Reshaping an antibody against a HigA antitoxin

A tyrosine, able both to pack and to hydrogen-bond, sits on a helix in the site this antibody Fv faces. The target is a HigA family addiction module antitoxin from Ruminococcus flavefaciens.

Target sequence: MNEHIQFHPGYYLQEIIVDMNITVEEFSEITKINKEEINSILDGKIPVNADISKKLSDALCLSEELWLNLQKHYDEFVHNER

Starting antibody: VH: QVQLVQSGAEVKKPGSSVKVSCKASGGNILSYLISWVRQAPGQGLEWMGWIMGALGQTNYAQKFQGRVIITADESSNTAYMELNSLKSEDTAVYYCAKNRDEKTSSGRPVPTRGLGIWGQGTMVTVSS VL: DIVLTQTPLSLPVSLGDQASISCRSSQSLLHSDGNTYLHWYLQKPGQSPKLLIYKVSNRASGVPDRFSGSGSGTDFTLKISRVEAEDLGVYFCSQAVQGPQATFGAGTKLELK

Structure prediction before any mutation:
């Protein structure tokens, strides 16, 4: 049986932060996202919304749409797992 | 069970290009962190680059920057590695490999950066 | 660049022996997130590499408990408590601390005397 797994955007964010070899505090300073929000995203507890997506994209030179699409795909995955 | 199945062996002339495919089954290639690693005959392992397909992100080892292109295609569920301007020293087995995840105590998946599932390898021979 | 130095490069053994393989890193492999990204792979003759141990000491799925990993900082060890024929092959350590770029050791060939 094939299973379609989708990860919360926090999964990919974790990889980016680890790749940069910096602390969450340092990442908070770079992105202008408070560290409580970053930790909540990493833990999969809150979504990447439009404001967070813009801040991530500006800091990381990535598309806002990619982050929002990741969140959409995750939300659809969780809905279908019910 | 995620599996990675690669395209068949290739014989190439110097100056040409090769594109090796890596098809995923049991999962979605765009969701995975996929690396490409090569091994020349009788030699060790050499990391070439990786793709985070979900964000369209790639990173290449300095040695291959400018010659390697790594892509992923959702519709075919396949990752690709293209190596251009082939030389005899590019003769090697080329592997794709998927990052192993682990779960935190709360059950959240996180990448380990260890390469947990490997394709069977694709021999590319470059000879004149 | 992080350099991994494996010793020995060749390790002849008899079946049933204990084996120990060292991997020394030119820089600490401890990441600021508290993890140490040092991995071990086995490549049996004619096969793809397989992940044995991830993050120093965690056995991958299906890896027997005769394999154990240890170490910290720059100095790491893989031990096999009783070598079996299926354990023969080349062992590679690998680091993945900073950047997506992995670095591999040169390998240690575990072979029969």
């Amino acid at each position: 049986m094939n299973e379609h797994i989708q990860f919360h955007p926090g999964y990919y964010l974790q990889e980016i932060i680890v790749d940069m070899n910096i602390t969450v505090e340092e990442f908070s300073e770079i992105t202008k996202i408070n560290k409580e929000e970053i930790n909540s995203i990493l833990d999969g507890k809150i979504p990447v919304n439009a404001d967070i997506s813009k801040k991530l994209s500006d800091a990381l030179c990535l598309s806002e749409e990619l982050w929002l699409n990741l969140q959409k795909h995750y939300d659809e995955f969780v809905h279908n797992e019910r | 069970q995620v599996q990675l199945v690669q395209s068949g062996a290739e014989v190439k002339k110097p100056g040409s290009s090769v594109k090796v495919s890596c098809k995923a089954s049991g999962g979605n290639i765009l969701s995975y962190l996929i690396s490409w690693v090569r091994q020349a005959p009788g030699q060790g392992l050499e990391w070439m680059g990786w793709i985070m397909g979900a964000l369209g992100q790639t990173n290449y080892a300095q040695k291959f920057q400018g010659r390697v292109i790594i892509t992923a295609d959702e519709s075919s569920n396949t990752a690709y590695m293209e190596l251009n301007s082939l030389k005899s020293e590019d003769t090697a087995v080329y592997y794709c490999a998927k990052n192993r995840d682990e779960k935190t105590s709360s059950g959240r998946p996180v990448p380990t950066r260890g390469l947990g599932i490997w394709g069977q390898g694709t021999m590319v021979t470059v000879s004149s | 660049d992080i350099v991994l130095t494996q010793t020995p490069l060749s390790l002849p053994v008899s079946l049933g022996d204990q084996a120990s393989i060292s991997c020394r890193s030119s820089q600490s492999l401890l990441h600021s997130d508290g993890n140490t990204y040092l991995h071990w792979y086995l490549q049996k003759p004619g096969q793809s590499p397989k992940l044995l141990i991830y993050k120093v000491s965690n056995r991958a799925s299906g890896v027997p408990d005769r394999f154990s990993g240890s170490g910290s900082g720059t100095d790491f060890t893989l031990k096999i408590s009783r070598v079996e024929a299926e354990d023969l092959g080349v062992y590679f350590c690998s680091q993945a601390v900073q950047g997506p770029q992995a670095t591999f050791g040169a390998g240690t060939k575990l072979e029969l005397k």

All structures and binding changes here are computed, not measured. Numbering is sequential along each chain. Antibody residues are marked heavy or light, and unmarked residues, such as that tyrosine, Tyr11, are the target's. Each mutant is made from and compared with the reference, the best design so far.

1. Q: What do heavy p.Ser31His and light p.Asp33Phe do? A: Predicted binding is about the same, so the reference stays. In CDR-H1, histidine trades contacts with Ile5 and Phe7 for Gln6. The CDR-L1 phenylalanine settles against Gln14, Ile17, Val18, Val24 and Leu42, yet the pair brings no net gain.

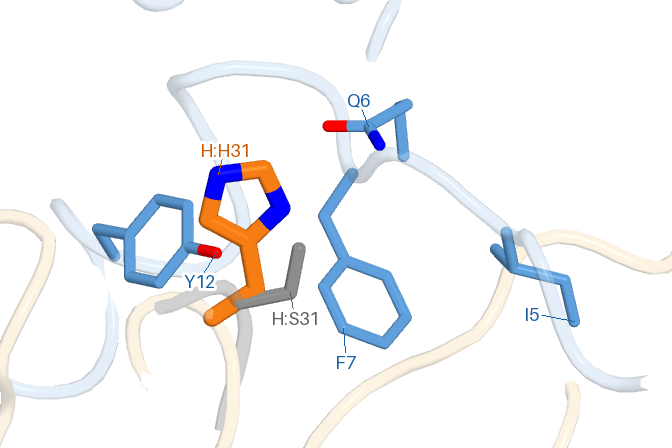
Heavy p.Ser31His, old side chain gray and new orange, with target Ile5, Gln6, Phe7 and Tyr12 in blue. The close-ups each come from a single predicted structure, whose polar contacts are dashed; the text follows the consensus of the predictions, so the two can differ.

2. Q: How do heavy p.Leu55Tyr, p.Asn99His and p.Asp101Glu fare? A: Predicted binding is far weaker, with no reliable pose. In the reference, heavy Leu55 rests against Leu66, Trp67 and Leu70, heavy Asp101 hydrogen-bonds to Tyr11, and heavy Asn99 grazes that ring. Every replacement is larger, so crowding is plausible.

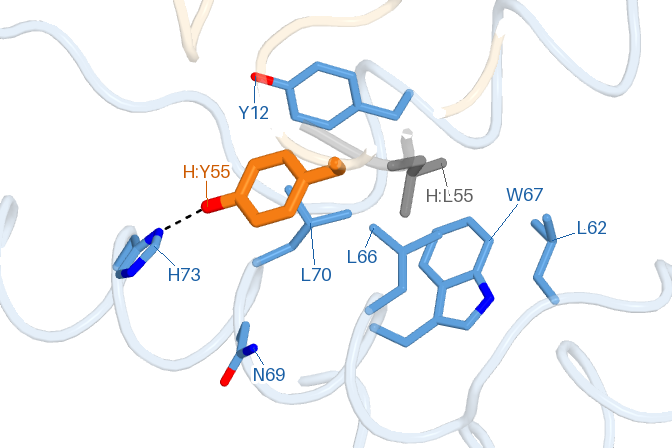
Heavy p.Leu55Tyr with Tyr12, Leu66, Trp67 and Leu70.

3. Q: What about heavy p.Leu33Phe and p.Met52Leu with light p.Gly99Gln? A: They are predicted to impair binding. Phenylalanine keeps the old partners, but heavy Leu52 loses Glu15, and light Gln99 replaces a backbone hydrogen bond to Asp19 with packing. Heavy Ala54 also leaves Tyr12, suggesting a looser CDR-H2 fit.

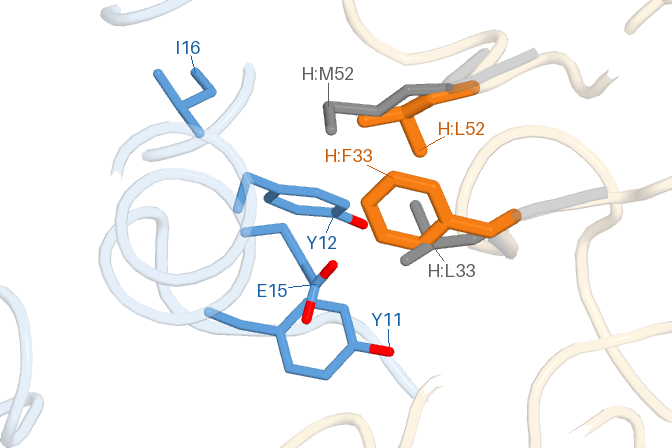
Heavy p.Leu33Phe and p.Met52Leu with Tyr11, Tyr12, Glu15 and Ile16.

4. Q: What follows from heavy p.Ala54Leu and p.Arg113Ser with light p.Gln98Asn? A: The set is computed to be highly unfavorable, and its placement is uncertain. Serine cannot reproduce the CDR-H3 arginine's salt bridges to Glu15 and Asp19, and leucine may be too bulky where alanine meets Tyr12.

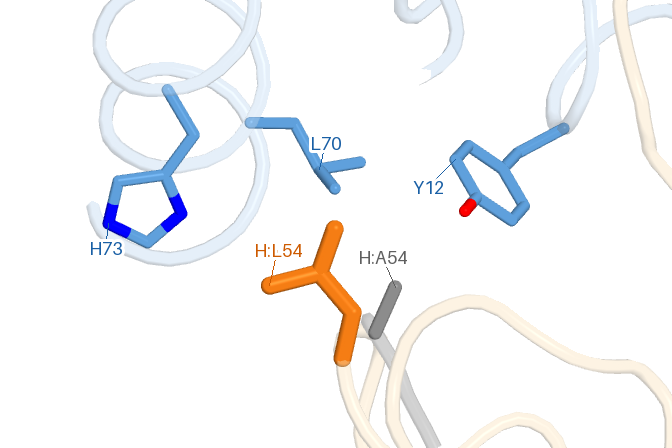
Heavy p.Ala54Leu, laid onto the earlier pose, with Tyr12, Leu70 and His73.

5. Q: How do heavy p.Val110Thr and light p.His31Asp compare? A: Predicted binding is stronger, and this mutant becomes the reference. The CDR-L1 swap gives up hydrogen bonds and packing with Val18 and Asn21, while the CDR-H3 threonine only brushes Tyr11 and Gln14. Asp19 gains a hydrogen bond from heavy Asn59 but loses its salt bridge to heavy Arg113. These contacts do not readily explain the gain.

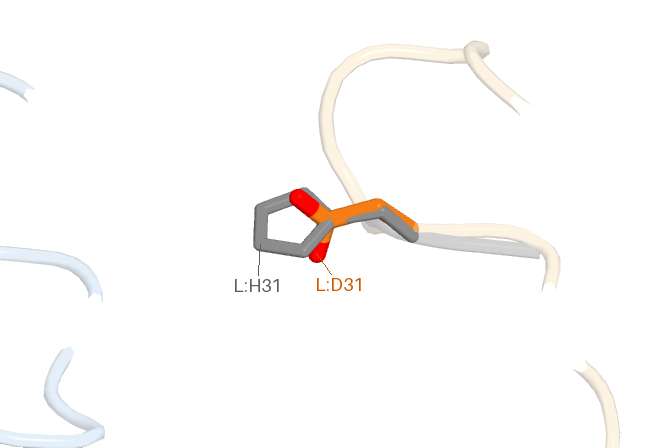
Light p.His31Asp, the old binder laid onto the new pose, with no target residue close enough to draw.

6. Q: What happens with heavy p.Gly27Leu and light p.Pro100Leu? A: They are predicted to destabilize the complex greatly. Light Leu100 reaches Glu15, Val18 and Asp19, but the CDR-H1 glycine's backbone hydrogen bond to Glu3 disappears, and heavy Leu33 leaves Tyr11. That loop may need glycine's flexibility.

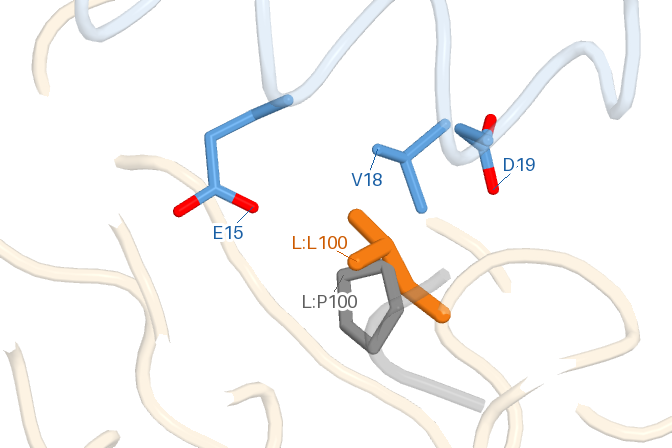
Light p.Pro100Leu, the old binder laid onto the new pose, with Glu15, Val18 and Asp19.

7. Q: And heavy p.Leu30Met with p.Tyr32Met, both in CDR-H1? A: Predicted binding is much weaker, and no trustworthy pose emerges. The original residues only skim Tyr12 and Glu3, so direct contacts explain little. They may instead support the loop's shape.

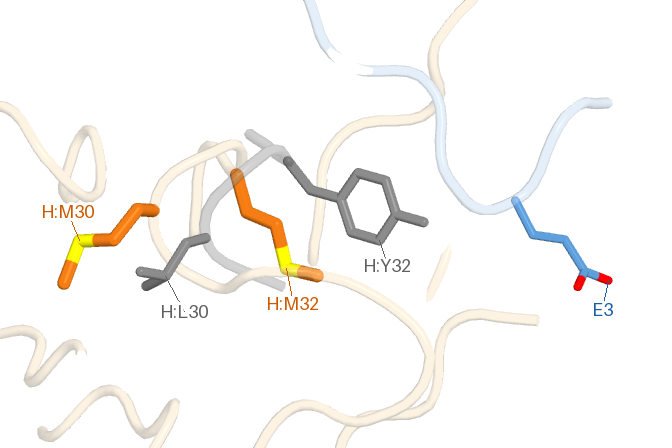
Heavy p.Leu30Met and p.Tyr32Met with Glu3.

8. Q: What do heavy p.Asp101Ile and p.Pro109Met do in CDR-H3? A: They are predicted to impair binding severely, leaving the pose unresolved. Both original residues lie against Phe7, and the aspartate hydrogen-bonds to Tyr11. Isoleucine's side chain cannot make that bond, a possible cause that this pair does not isolate.

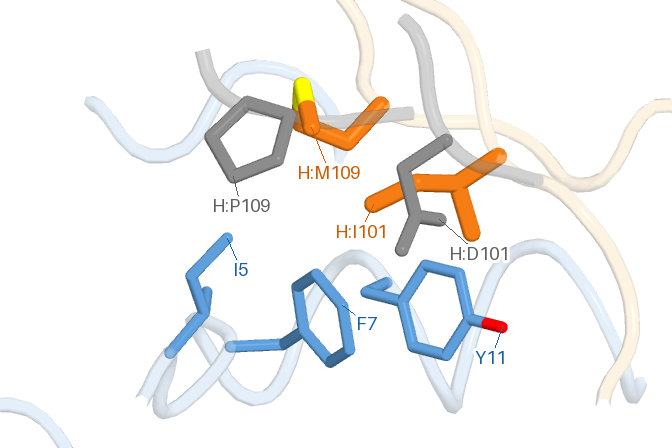
Heavy p.Asp101Ile and p.Pro109Met with Ile5, Phe7 and Tyr11.

9. Q: How about heavy p.Gly26Leu and p.Leu33Tyr with light p.Pro100Ala? A: This mutant is computed to be very unfavorable and cannot be placed reliably. In the reference, heavy Leu33 sits against Tyr11, while the other two positions hardly reach the target. Tyrosine might crowd Tyr11, or losing glycine and proline might reshape the loops.

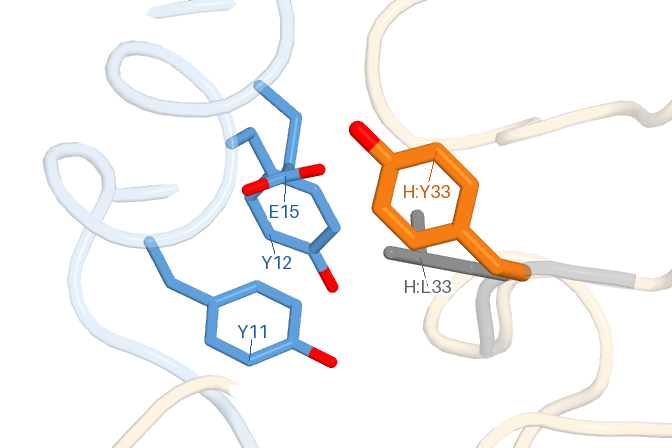
Heavy p.Leu33Tyr, laid onto the earlier pose, with Tyr11, Tyr12 and Glu15.

10. Q: What does heavy p.Pro111Lys do alone? A: Predicted binding is far weaker, without a dependable pose. The CDR-H3 proline nestles against Tyr11 and Glu15. Lysine offers a charge to match Glu15, but in this setting that apparently cannot replace proline's fit.

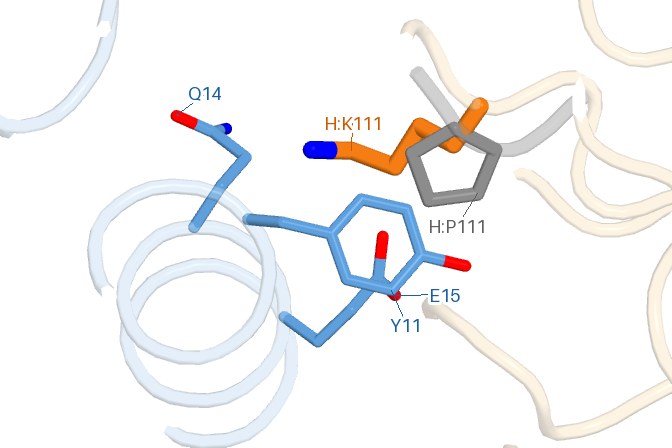
Heavy p.Pro111Lys with Tyr11, Gln14 and Glu15.

11. Q: What about heavy p.Gln57Arg in CDR-H2? A: It is predicted to stabilize the complex and joins the reference. Glutamine merely grazes Leu62, whereas arginine lies against Ile16. Heavy Trp50 now meets Asp19 and heavy Ala54 meets Leu70, so the longer side chain probably helps seat the loop.

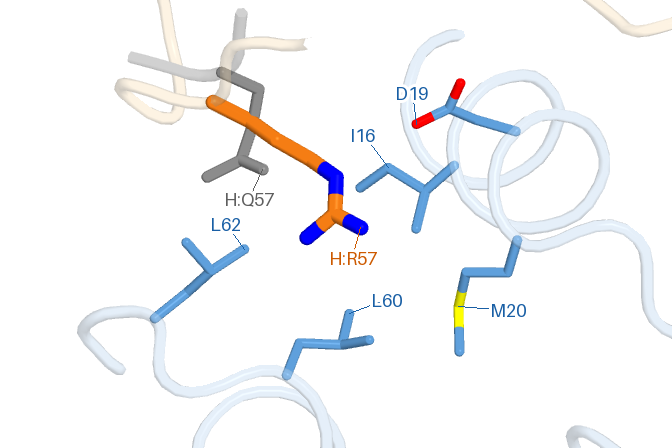
Heavy p.Gln57Arg with Ile16, Asp19 and Leu62.

12. Q: How does heavy p.Pro111Lys fare on this reference? A: It is again computed to be highly unfavorable. Lysine does form a salt bridge with Glu15, but heavy Ala54 and Leu55 leave Tyr12, and heavy Asn99 loses a hydrogen bond to Tyr11. New charge pairs seem not to repay the disturbance around the tyrosines.

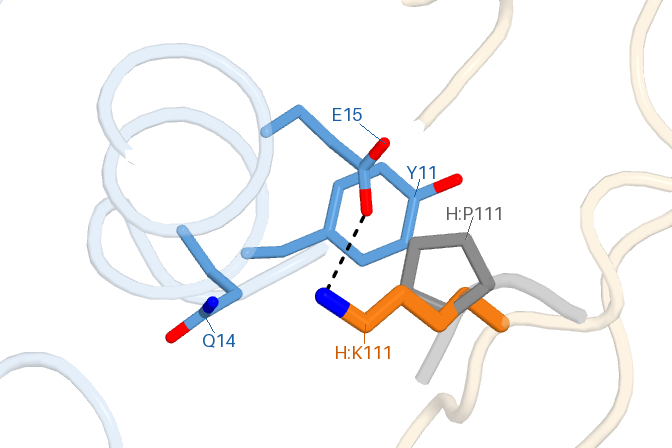
Heavy p.Pro111Lys beside Tyr11, Gln14 and Glu15.

13. Q: What comes of heavy p.Arg57Lys and p.Arg108Asn? A: Predicted binding is weaker. Lysine exchanges Ile16 packing for a salt bridge with Asp19. In CDR-H3, asparagine hydrogen-bonds to Tyr74 and the backbone of Asp43 and Gly44, but the Asp43 salt bridge is gone. Either lost arginine could be responsible.

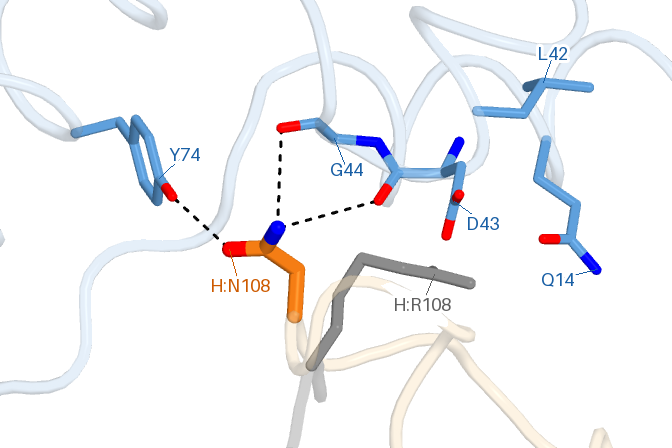
Heavy p.Arg108Asn with Leu42, Asp43, Gly44 and Tyr74.

14. Q: What does light p.Pro100Tyr do in CDR-L3? A: It is predicted to impair binding. A glancing contact with Glu15 becomes one with Asp19, so the ring seems to add bulk without useful packing. Heavy Arg57 gains a salt bridge to Asp19, while heavy Ala54 loses Leu70.

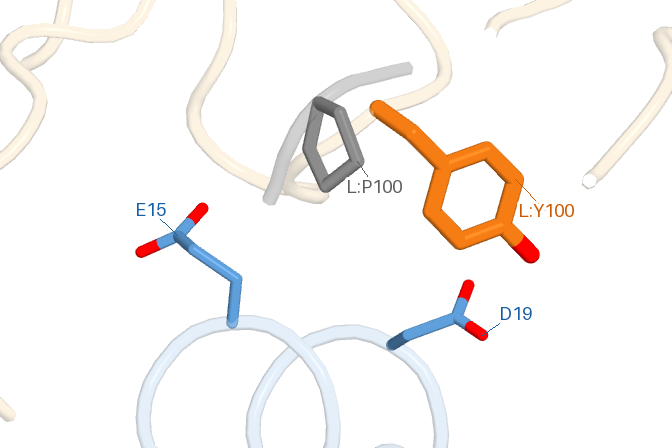
Light p.Pro100Tyr with Glu15 and Asp19.

15. Q: And heavy p.Pro109Leu? A: Predicted binding is essentially unchanged, and the reference stays. Leucine covers Ile5 and Phe7 as proline does, suggesting that either nonpolar side chain serves. Heavy Ser31 gains contact with Phe7, while heavy Arg108 loses its Asp43 salt bridge and heavy Thr110 its hydrogen bond to Gln14.

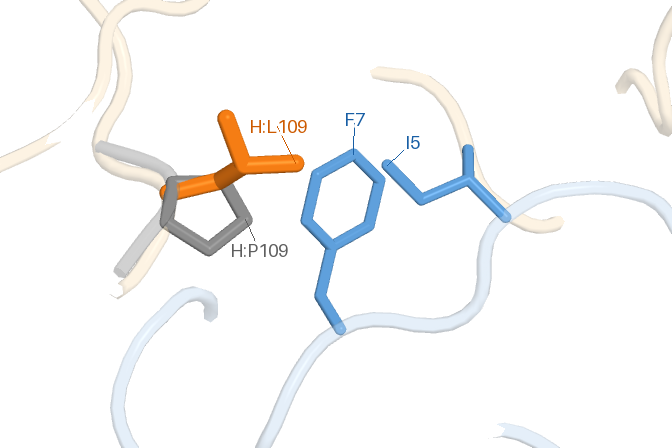
Heavy p.Pro109Leu with Ile5 and Phe7.

16. Q: What happens when heavy p.Pro109Leu and p.Pro111Lys join light p.Pro100Tyr? A: Together they are predicted to improve binding, and all enter the reference. The pose shifts. Heavy Leu109 meets Phe7 and Tyr11, its backbone bonding to Gln14. Heavy Lys111 hydrogen-bonds to Tyr11 and pairs with Glu15, and light Tyr100 lies against Glu15 and Val18, although heavy Leu33 and Met52 leave Tyr11 and Tyr12, respectively. No swap helps alone, so the shifted pose probably lets them fit jointly.

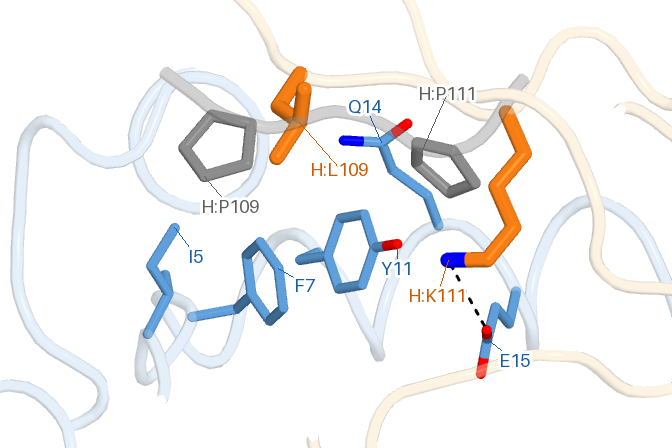
Heavy p.Pro111Lys and p.Pro109Leu with Phe7, Tyr11, Gln14 and Glu15.

Mutant 16 is the best overall, with a confidently modelled interface and far stronger predicted binding than the start. It carries heavy p.Gln57Arg, p.Pro109Leu, p.Val110Thr and p.Pro111Lys, plus light p.His31Asp and p.Pro100Tyr.

Final antibody: VH: QVQLVQSGAEVKKPGSSVKVSCKASGGNILSYLISWVRQAPGQGLEWMGWIMGALGRTNYAQKFQGRVIITADESSNTAYMELNSLKSEDTAVYYCAKNRDEKTSSGRLTKTRGLGIWGQGTMVTVSS VL: DIVLTQTPLSLPVSLGDQASISCRSSQSLLDSDGNTYLHWYLQKPGQSPKLLIYKVSNRASGVPDRFSGSGSGTDFTLKISRVEAEDLGVYFCSQAVQGYQATFGAGTKLELK

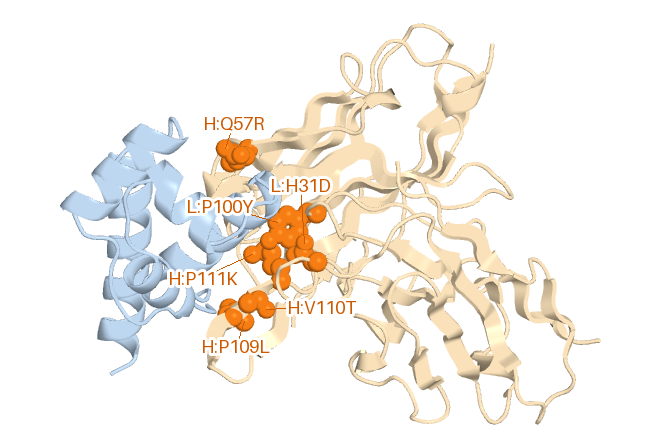
The whole final complex, target pale blue and binder pale orange, with side chains that differ from the start as orange spheres.

The predictions favor close packing on Phe7, Tyr11 and Tyr12, with polar partners for the tyrosines. Heavy Ala54, Leu55 and Leu109 supply nonpolar surface, while heavy Ser31 and Asp101 supply hydrogen bonds. Long basic side chains suit the target's acids: heavy Arg57 pairs with Asp19, heavy Arg108 with Asp43 and heavy Lys111 with Glu15. Light Tyr100 and heavy Arg113 cover Val18.

The predictions disfavor introducing heavy Lys111 or light Tyr100 alone, since these help only when combined with each other and heavy Leu109. They also caution against enlarging heavy positions 33, 54, 55 and 101 or replacing the CDR-H1 glycines, though that evidence comes from combined swaps. A new salt bridge is not enough by itself, and is best judged alongside the packing it displaces.